# Tuning a nanobody against a BLUF domain-containing protein

The target is a BLUF domain-containing protein from Sphingomonadales.

Target sequence: MLQIVYISTATGTVDTAAILTTSRRNNARDGLTGLLYTNGKRFLQVLEGDIANVERALGRIDADPRHRAMVVLSSRDVNAREFGGWAMAERVAGDDGDAFVARVRALVAQASPSVRATFDGFVQLHRAA

Starting nanobody, numbered sequentially along the chain: QVQLQESGGGLVQPGGSLRLSCAASGFTSGIPTVGWFRQAPGKEREFVAASMWRGGSTNYADSVKGRFTISTDNAKNTVYLQMNSLNSGDTAVYYCAATNRFSSKYYEPELYDYWGQGTQVTVSS

Co-folded model of the target and the binder:
Amino acid sequence: MLQIVYISTATGTVDTAAILTTSRRNNARDGLTGLLYTNGKRFLQVLEGDIANVERALGRIDADPRHRAMVVLSSRDVNAREFGGWAMAERVAGDDGDAFVARVRALVAQASPSVRATFDGFVQLHRAA
Amino acid sequence: QVQLQESGGGLVQPGGSLRLSCAASGFTSGIPTVGWFRQAPGKEREFVAASMWRGGSTNYADSVKGRFTISTDNAKNTVYLQMNSLNSGDTAVYYCAATNRFSSKYYEPELYDYWGQGTQVTVSS
């Protein structure tokens, strides 16, 4: 199955509860699991599932006017889900959120300078919020 | 660190075929989007084909639909462009390009952060 980690930017006021409700419904239908962490305007997310369904989900997010600047940080073939079994679970600042961010940092450690800079920019902004 | 290298260009007769390769190195997390572009002398670089991440969705310029096929070998981090039924209008330098961004604007050169050096394809009798 495909594991994809990405950052996206909200174009307006963030309604995290509505995003979670929509993501949970869509992901449950499509056999996807994921995590979401937000700093108020940007989202760090992981999705795991079948490649066709993951791509379709990303296509819907790209077409949604509430999101912009979707940048893939990591993409891997995995034999089993590595980020839990929830259709979408929110991670918030604190132990669970810091653990998710640290895991993503490990995934991007050997990525291109552009990818690392995008991730580092996300980390800096979440601390300011 | 991220490098793209095209190969497989050359001289071919009208109606002939070529297969271009784009070898990617320095990607440790896979290649999210790869595109092929071409530039004929005196013209702007134009979109040819794109493969959404790991052999996902494929898209083609109208001028090449049905003749060209983009494919990937994820184990080798290599993208291919199979070009069939070539005509003189296909003569150009062909470039592969890559981006970590996911976007429906895959036909725009500005989406792509990494570019190869290009390989010449010449179709002449």

All the structures and binding effects here are computed, not measured.

## Round 1: Positions 30, 57, 58 and 102

So here's the deal with swapping the binder's Gly30 to Ser, Ser57 to Ile, Thr58 to Gly and Phe102 to Tyr: predicted binding is about the same.

In CDR1, Ser30 gains packing against target Leu73 and Val115. In CDR2, Ile57 keeps a backbone hydrogen bond to target Glu55 but lacks serine's side-chain bond, and position 58 makes no lasting contact either way. In CDR3, Tyr102 repeats phenylalanine's contacts. Gains and losses may cancel, and the starting design remains the running best.

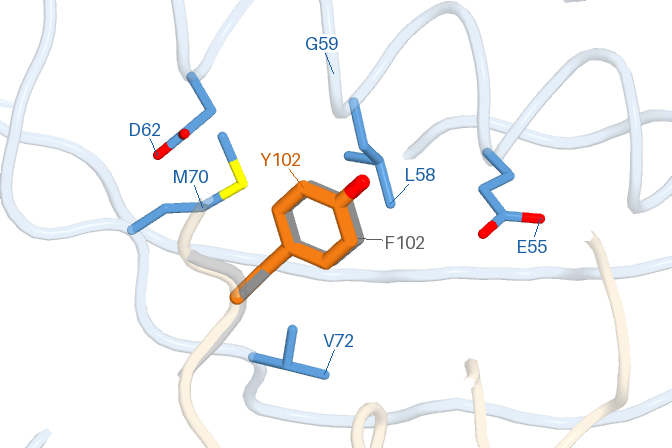
Phe102 to Tyr near target Glu55, Leu58, Asp62 and Met70, with the old side chain gray, the new one orange and target residues blue. Dashes in these pictures mark polar contacts in a single prediction; the text follows the consensus of the predictions, so the two can differ.

## Round 2: Position 103

The predicted affinity conferred by Ser103 to Leu trails that of the running best. This CDR3 serine only grazes target Asp62, and the leucine variant cannot be placed reliably on the target. A bulky hydrocarbon may be a poor neighbor for that carboxylate. Ser103 stays.

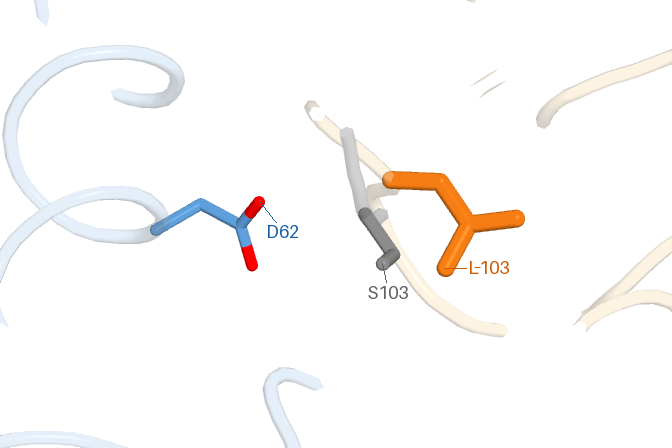
Ser103 to Leu beside target Asp62.

## Round 3: Position 103

The Ser103 to Thr variant shows poorer predicted binding. Threonine keeps the hydroxyl and adds just a methyl group, yet it also leaves the binding geometry uncertain. Together with leucine, that suggests limited room or a loop sensitive to side-chain shape, though serine's faint contact with target Asp62 doesn't settle it. The swap is dropped.

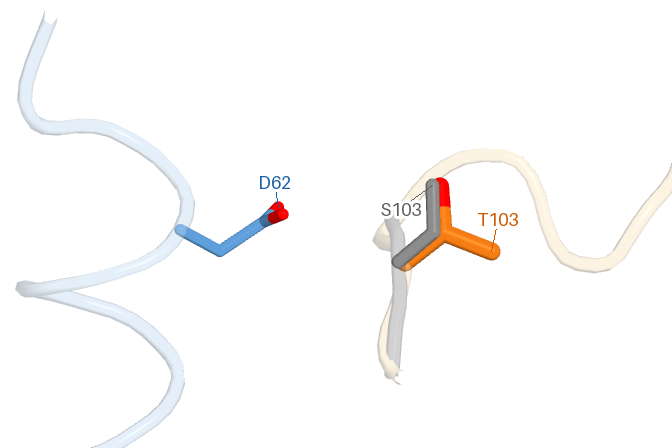
Ser103 to Thr beside target Asp62.

## Round 4: Position 101

Assuming the binder acquires Arg101 to Ser, the complex is expected to be less stable. This CDR3 arginine only brushes target Met70 and Val71, and the variant has no dependable bound model, so the contacts don't explain the loss. Arg101 stays.

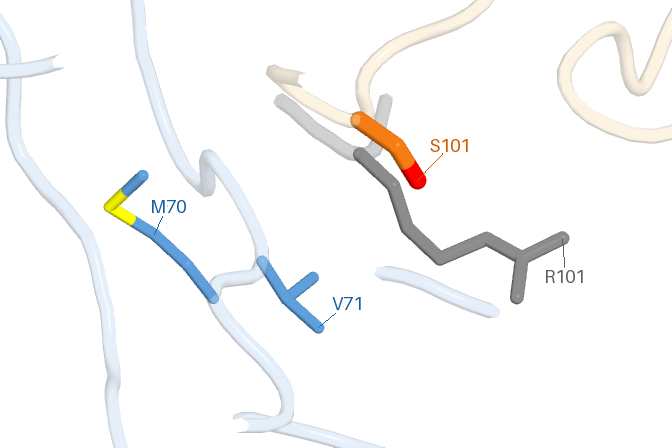
Arg101 to Ser near target Met70 and Val71.

## Round 5: Position 30

Here's the deal with Gly30 to Ser on its own: it is predicted to bind the target better.

Glycine hardly reaches target Ser75, whereas serine nestles against target Leu73 and Val115, plausibly filling a small gap. Elsewhere, binder Met52 gains contact with target Glu55, and binder Arg54 hydrogen-bonds to the backbone of target Ser75. Binder Trp53 lets go of target Leu2, as does binder Tyr114 of target Ser112.

This becomes the running best. The other swaps in round 1 apparently offset its benefit.

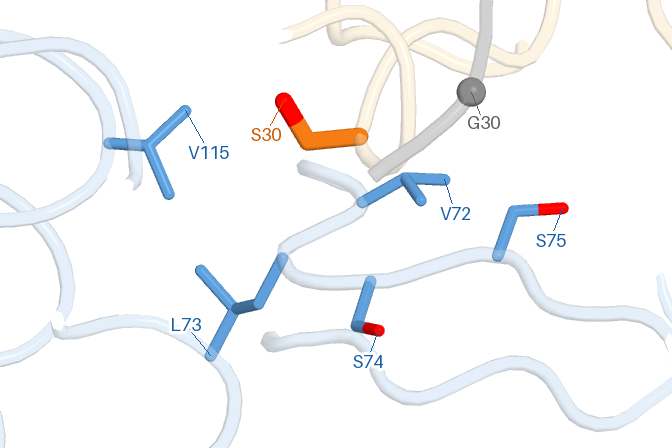
Gly30 to Ser near target Leu73, Ser75 and Val115, with the old binder laid onto the new pose.

## Round 6: Positions 54, 57, 100 and 103

With Arg54 to Leu, Ser57 to Gly, Asn100 to Asp and Ser103 to Asn, computed affinity falls far below that of the running best.

No trustworthy pose emerges, but the old contacts offer clues. Leucine cannot replace Arg54's salt bridge to target Asp77, and glycine lacks the Ser57 hydroxyl that bonds to target Glu55. Asp100 adds a charge where asparagine rests against hydrophobic target Val115, while Asn103 enlarges an already sensitive position. Any of these could contribute, and none is kept.

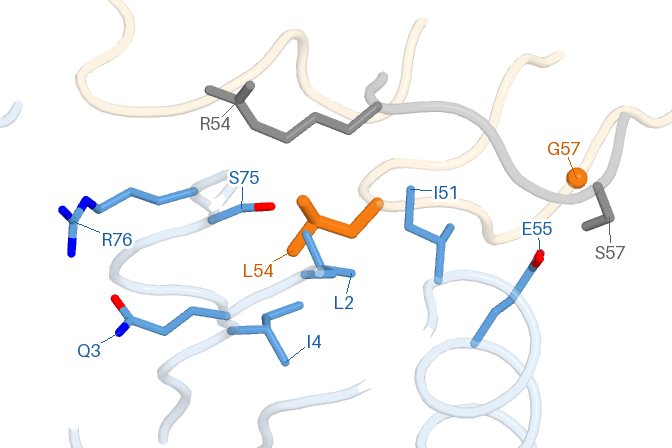
Arg54 to Leu and Ser57 to Gly, laid onto the earlier pose, near target Leu2, Glu55, Ser75 and Arg76.

## Round 7: Position 29

The Ser29 to Gly variant shows weaker modelled binding. The backbone hydrogen bond between this CDR1 residue and target Ser75 disappears. Binder Phe27 comes off target Gln110 and Ala111, and binder Ser30 off target Leu73, although binder Thr28 gains bonds to the target backbone at Gln110 and Ala111. Glycine's flexibility may let the loop shift in this particular background. The running best is unchanged.

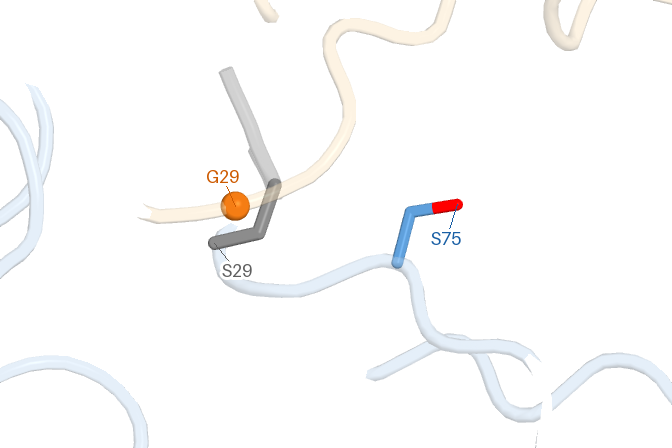
Ser29 to Gly beside target Ser75.

## Round 8: Positions 27, 29, 52 and 102

If the binder takes on Phe27 to Leu, Ser29 to Gln, Met52 to Tyr and Phe102 to Ile, the complex is predicted to be much less stable.

In the running best, Phe102 spreads across target Leu58, Gly59, Asp62 and Met70, and Phe27 lies against target Gln110 and Ala111. Branched side chains may cover those surfaces less well than flat rings. Gln29 and Tyr52 also add bulk near target Ser75 and Glu55, respectively. The variant's placement is uncertain and no single swap can be blamed. All are dropped.

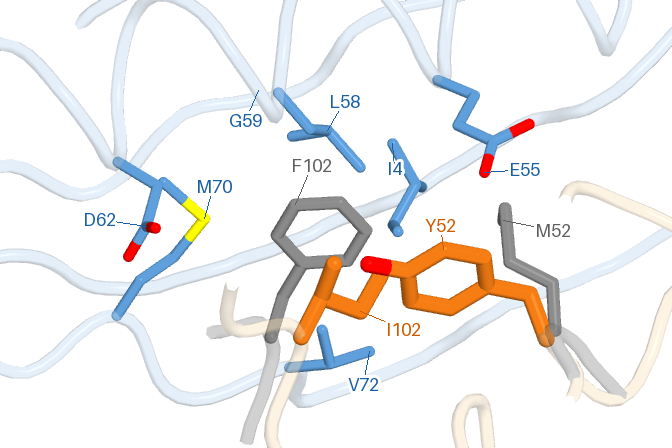
Phe102 to Ile and Met52 to Tyr, laid onto the earlier pose, near target Ile4, Glu55, Leu58 and Met70.

## Round 9: Position 32

Here's the story with Pro32 to Ser: it is expected to bind better. Both residues sit against target Val72, and binder Arg54 now also reaches target Leu2, while binder Tyr114 loses a hydrogen bond to target Ser114. Removing proline's rigid ring may let CDR1 settle more comfortably, but the local contacts show no clear cause. Ser32 joins Ser30 in the running best.

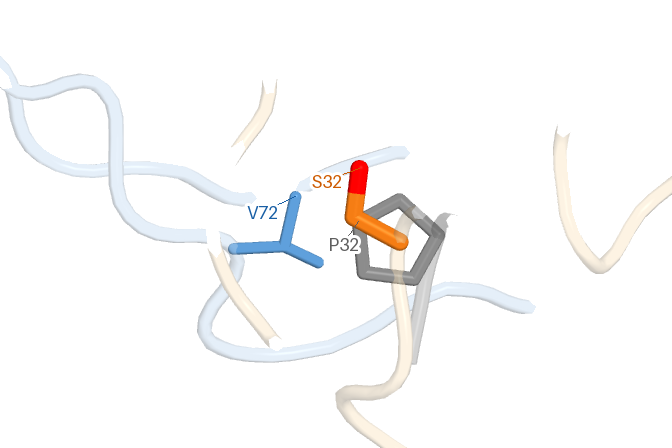
Pro32 to Ser beside target Val72.

## Round 10: Positions 29, 52, 57 and 102

The predicted affinity conferred by Ser29 to Gly, Met52 to Phe, Ser57 to Lys and Phe102 to Tyr exceeds that of the running best.

Where Met52 meets only target Glu55, Phe52 also reaches target Leu2, Ile4 and Leu58, a hydrophobic patch well suited to a ring. Tyr102 keeps phenylalanine's contacts and adds packing and hydrogen bonds to target Glu55, at both its side chain and backbone. Lys57 trades serine's hydrogen bonds for packing against that same glutamate, bringing an opposite charge nearby.

Context seems to matter: Gly29 retains the backbone bond to target Ser75 that it loses in round 7, and Tyr102 finds bonds absent in round 1. All four swaps carry forward, with the credit belonging to the set.

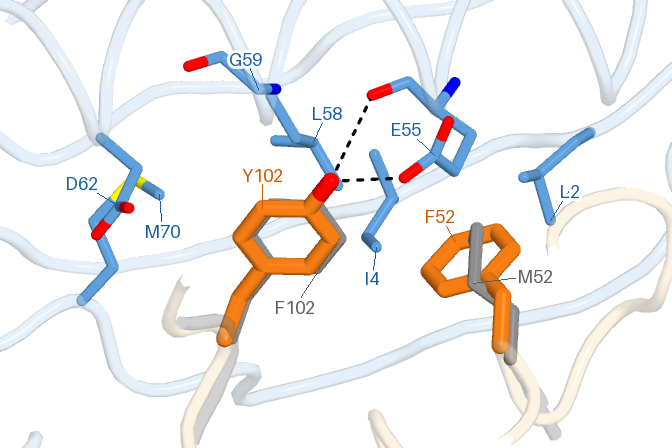
Phe102 to Tyr and Met52 to Phe near target Leu2, Ile4, Glu55, Leu58 and Met70.

## Round 11: Positions 29, 31, 57 and 102

The variant with Gly29 to Leu, Ile31 to Phe, Lys57 to Arg and Tyr102 to Val shows far poorer predicted binding.

Valine has neither the ring nor the hydroxyl that Tyr102 uses on the target helix around Glu55, making it a likely contributor. However, Leu29 and Phe31 also enlarge CDR1 near target Ser75, and Arg57 reshapes the positive group beside target Glu55. The effects can't be separated, and there is no reliable pose to inspect. Nothing carries forward.

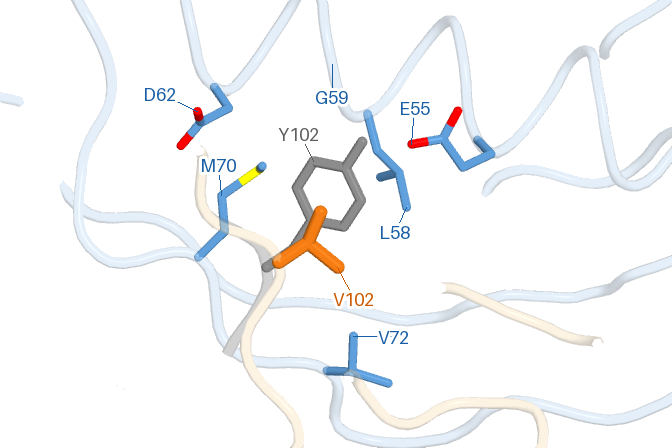
Tyr102 to Val, laid onto the earlier pose, near target Glu55, Leu58, Asp62 and Met70.

## Round 12: Position 104

Assuming the binder acquires Ser104 to Lys, the modelled complex is about as stable as before. This CDR3 position loses its side-chain hydrogen bond to target Asp62 but keeps the one from its backbone. Lysine forms no salt bridge despite the nearby acid, so an opposite charge alone seems insufficient. Ser104 stays.

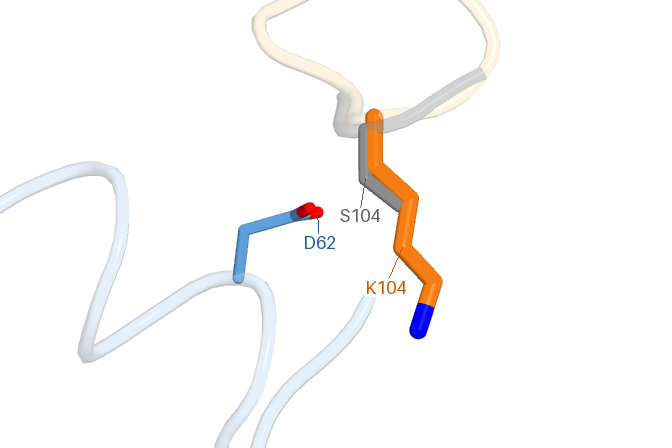
Ser104 to Lys beside target Asp62.

## Round 13: Positions 30, 57, 101 and 103

So here's the deal with Ser30 to Glu, Lys57 to Met, Arg101 to Thr and Ser103 to Arg: predicted binding is much worse.

By now, Ser30 hydrogen-bonds to the backbone of target Leu73 and fits against target Leu73 and Val115, probably an awkward spot for a longer, charged glutamate. Arg103 adds bulk where leucine and threonine fare poorly. The other swaps remove positive charges near target Glu55 and Met70. With no clear bound arrangement, these are only candidate causes. The set is dropped.

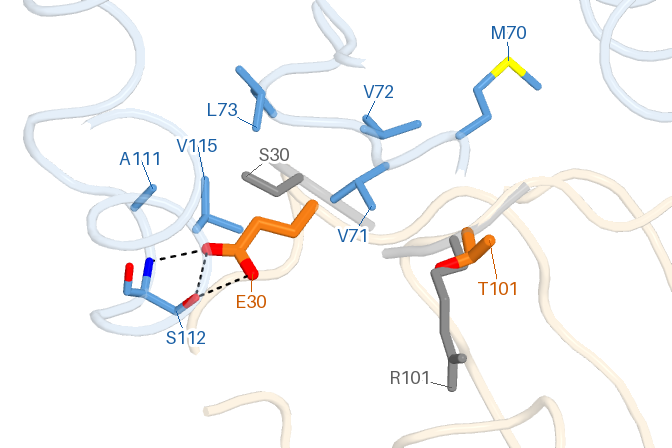
Ser30 to Glu and Arg101 to Thr near target Met70, Val71, Leu73 and Val115.

## Round 14: Position 102

The computed affinity conferred by Tyr102 to Phe trails that of the running best. The ring keeps its packing and the backbone still bonds to target Met70, but the hydrogen bonds to target Glu55 vanish with the hydroxyl. Binder Lys57 also switches from packing against that glutamate to a backbone hydrogen bond.

This reversal isolates one piece of round 10 and suggests that the hydroxyl contributes in this background. Tyr102 stays.

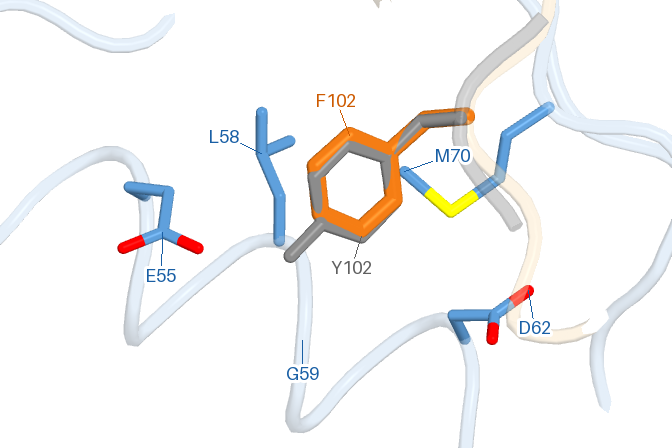
Tyr102 to Phe near target Glu55, Leu58, Gly59, Asp62 and Met70.

## Round 15: Position 101

The Arg101 to Ser variant shows essentially unchanged predicted binding. Either residue merely skims target Met70 and Val71. The same swap is unfavorable in round 4, so the interface built since then may tolerate it better. The running best keeps Arg101.

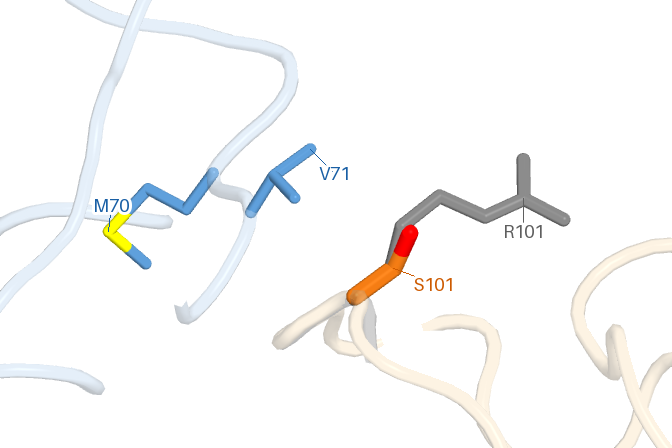
Arg101 to Ser near target Met70 and Val71.

## Round 16: Position 104

Give the binder Ser104 to Gly, and the complex is expected to be about equally stable. As with lysine, the backbone bond to target Asp62 survives while the hydroxyl's bond is lost. Since such different residues perform alike, the side chain probably matters little here. Ser104 is retained.

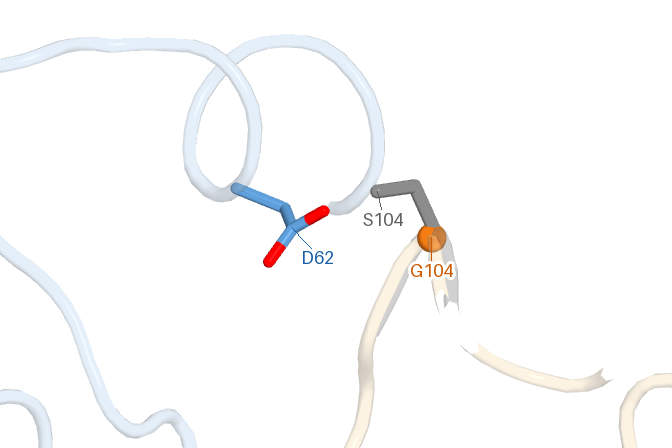
Ser104 to Gly beside target Asp62.

## Round 17: Position 30

The deal with Ser30 to His is that it is predicted to bind far worse. Histidine still touches target Val115 but loses both the packing against target Leu73 and the hydrogen bond to its backbone. The ring is probably too large for a niche that glycine underfills and serine fits. Ser30 stays.

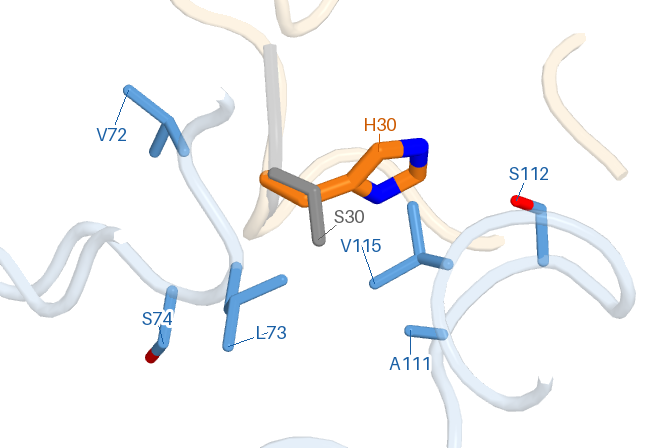
Ser30 to His near target Val72, Leu73, Ser74 and Val115.

## Round 18: Position 31

The predicted affinity conferred by Ile31 to Leu roughly equals that of the running best. Both of these similarly sized hydrophobic residues make only glancing contact with target Val72 and Ser75. Binder Gly29 gains a backbone hydrogen bond to target Ser75, without an evident benefit. Ile31 stays.

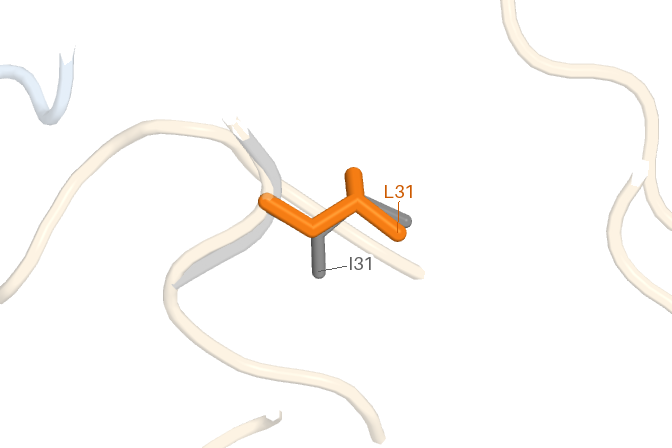
Ile31 to Leu, with no target residue close enough to be drawn.

## What this target wants from a binder

The overall best is the round 10 design, which is predicted to bind far better than the start. It carries Ser29 to Gly, Gly30 to Ser, Pro32 to Ser, Met52 to Phe, Ser57 to Lys and Phe102 to Tyr.

Final sequence: QVQLQESGGGLVQPGGSLRLSCAASGFTGSISTVGWFRQAPGKEREFVAASFWRGGKTNYADSVKGRFTISTDNAKNTVYLQMNSLNSGDTAVYYCAATNRYSSKYYEPELYDYWGQGTQVTVSS

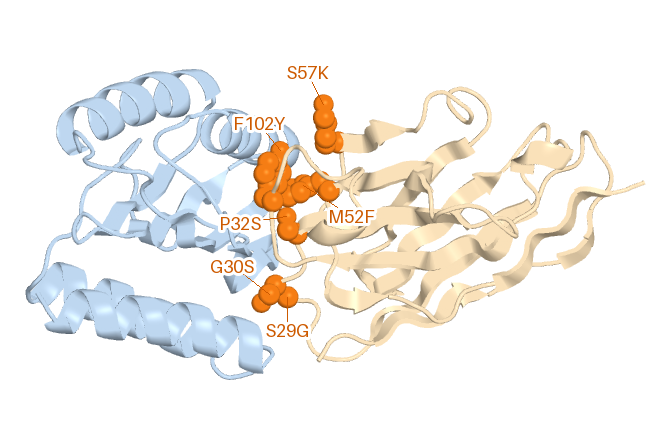
The whole final complex, with the target pale blue, the binder pale orange and side chains that differ from the start as orange spheres.

The predictions favor aromatic side chains against the target helix carrying Glu55 and Leu58. Binder position 102 does best as tyrosine, combining broad packing with hydrogen bonds to target Glu55. Binder Phe52 covers the adjoining hydrophobic patch and Lys57 lies against the glutamate, though neither is tested alone. In CDR1, the favored residues are small and polar: Ser30 against target Leu73 and Val115, and Ser32 against target Val72.

The best model also keeps binder Arg54's salt bridge to target Asp77 and binder Phe27's packing on target Gln110 and Ala111. Backbone hydrogen bonds from binder positions 29, 100, 102 and 104 reach target Ser75, Val72, Met70 and Asp62, respectively, so loop shape probably matters alongside side-chain chemistry.

The predictions disfavor bulk at binder position 30, the larger replacements tried at 103, and glycine at 29 in a background where its backbone bond is lost. Isoleucine and valine at 102 also look risky, although they appear only alongside other swaps. In the final background, there is some freedom at positions 31, 101 and 104, where the single swaps tried leave predicted binding about the same.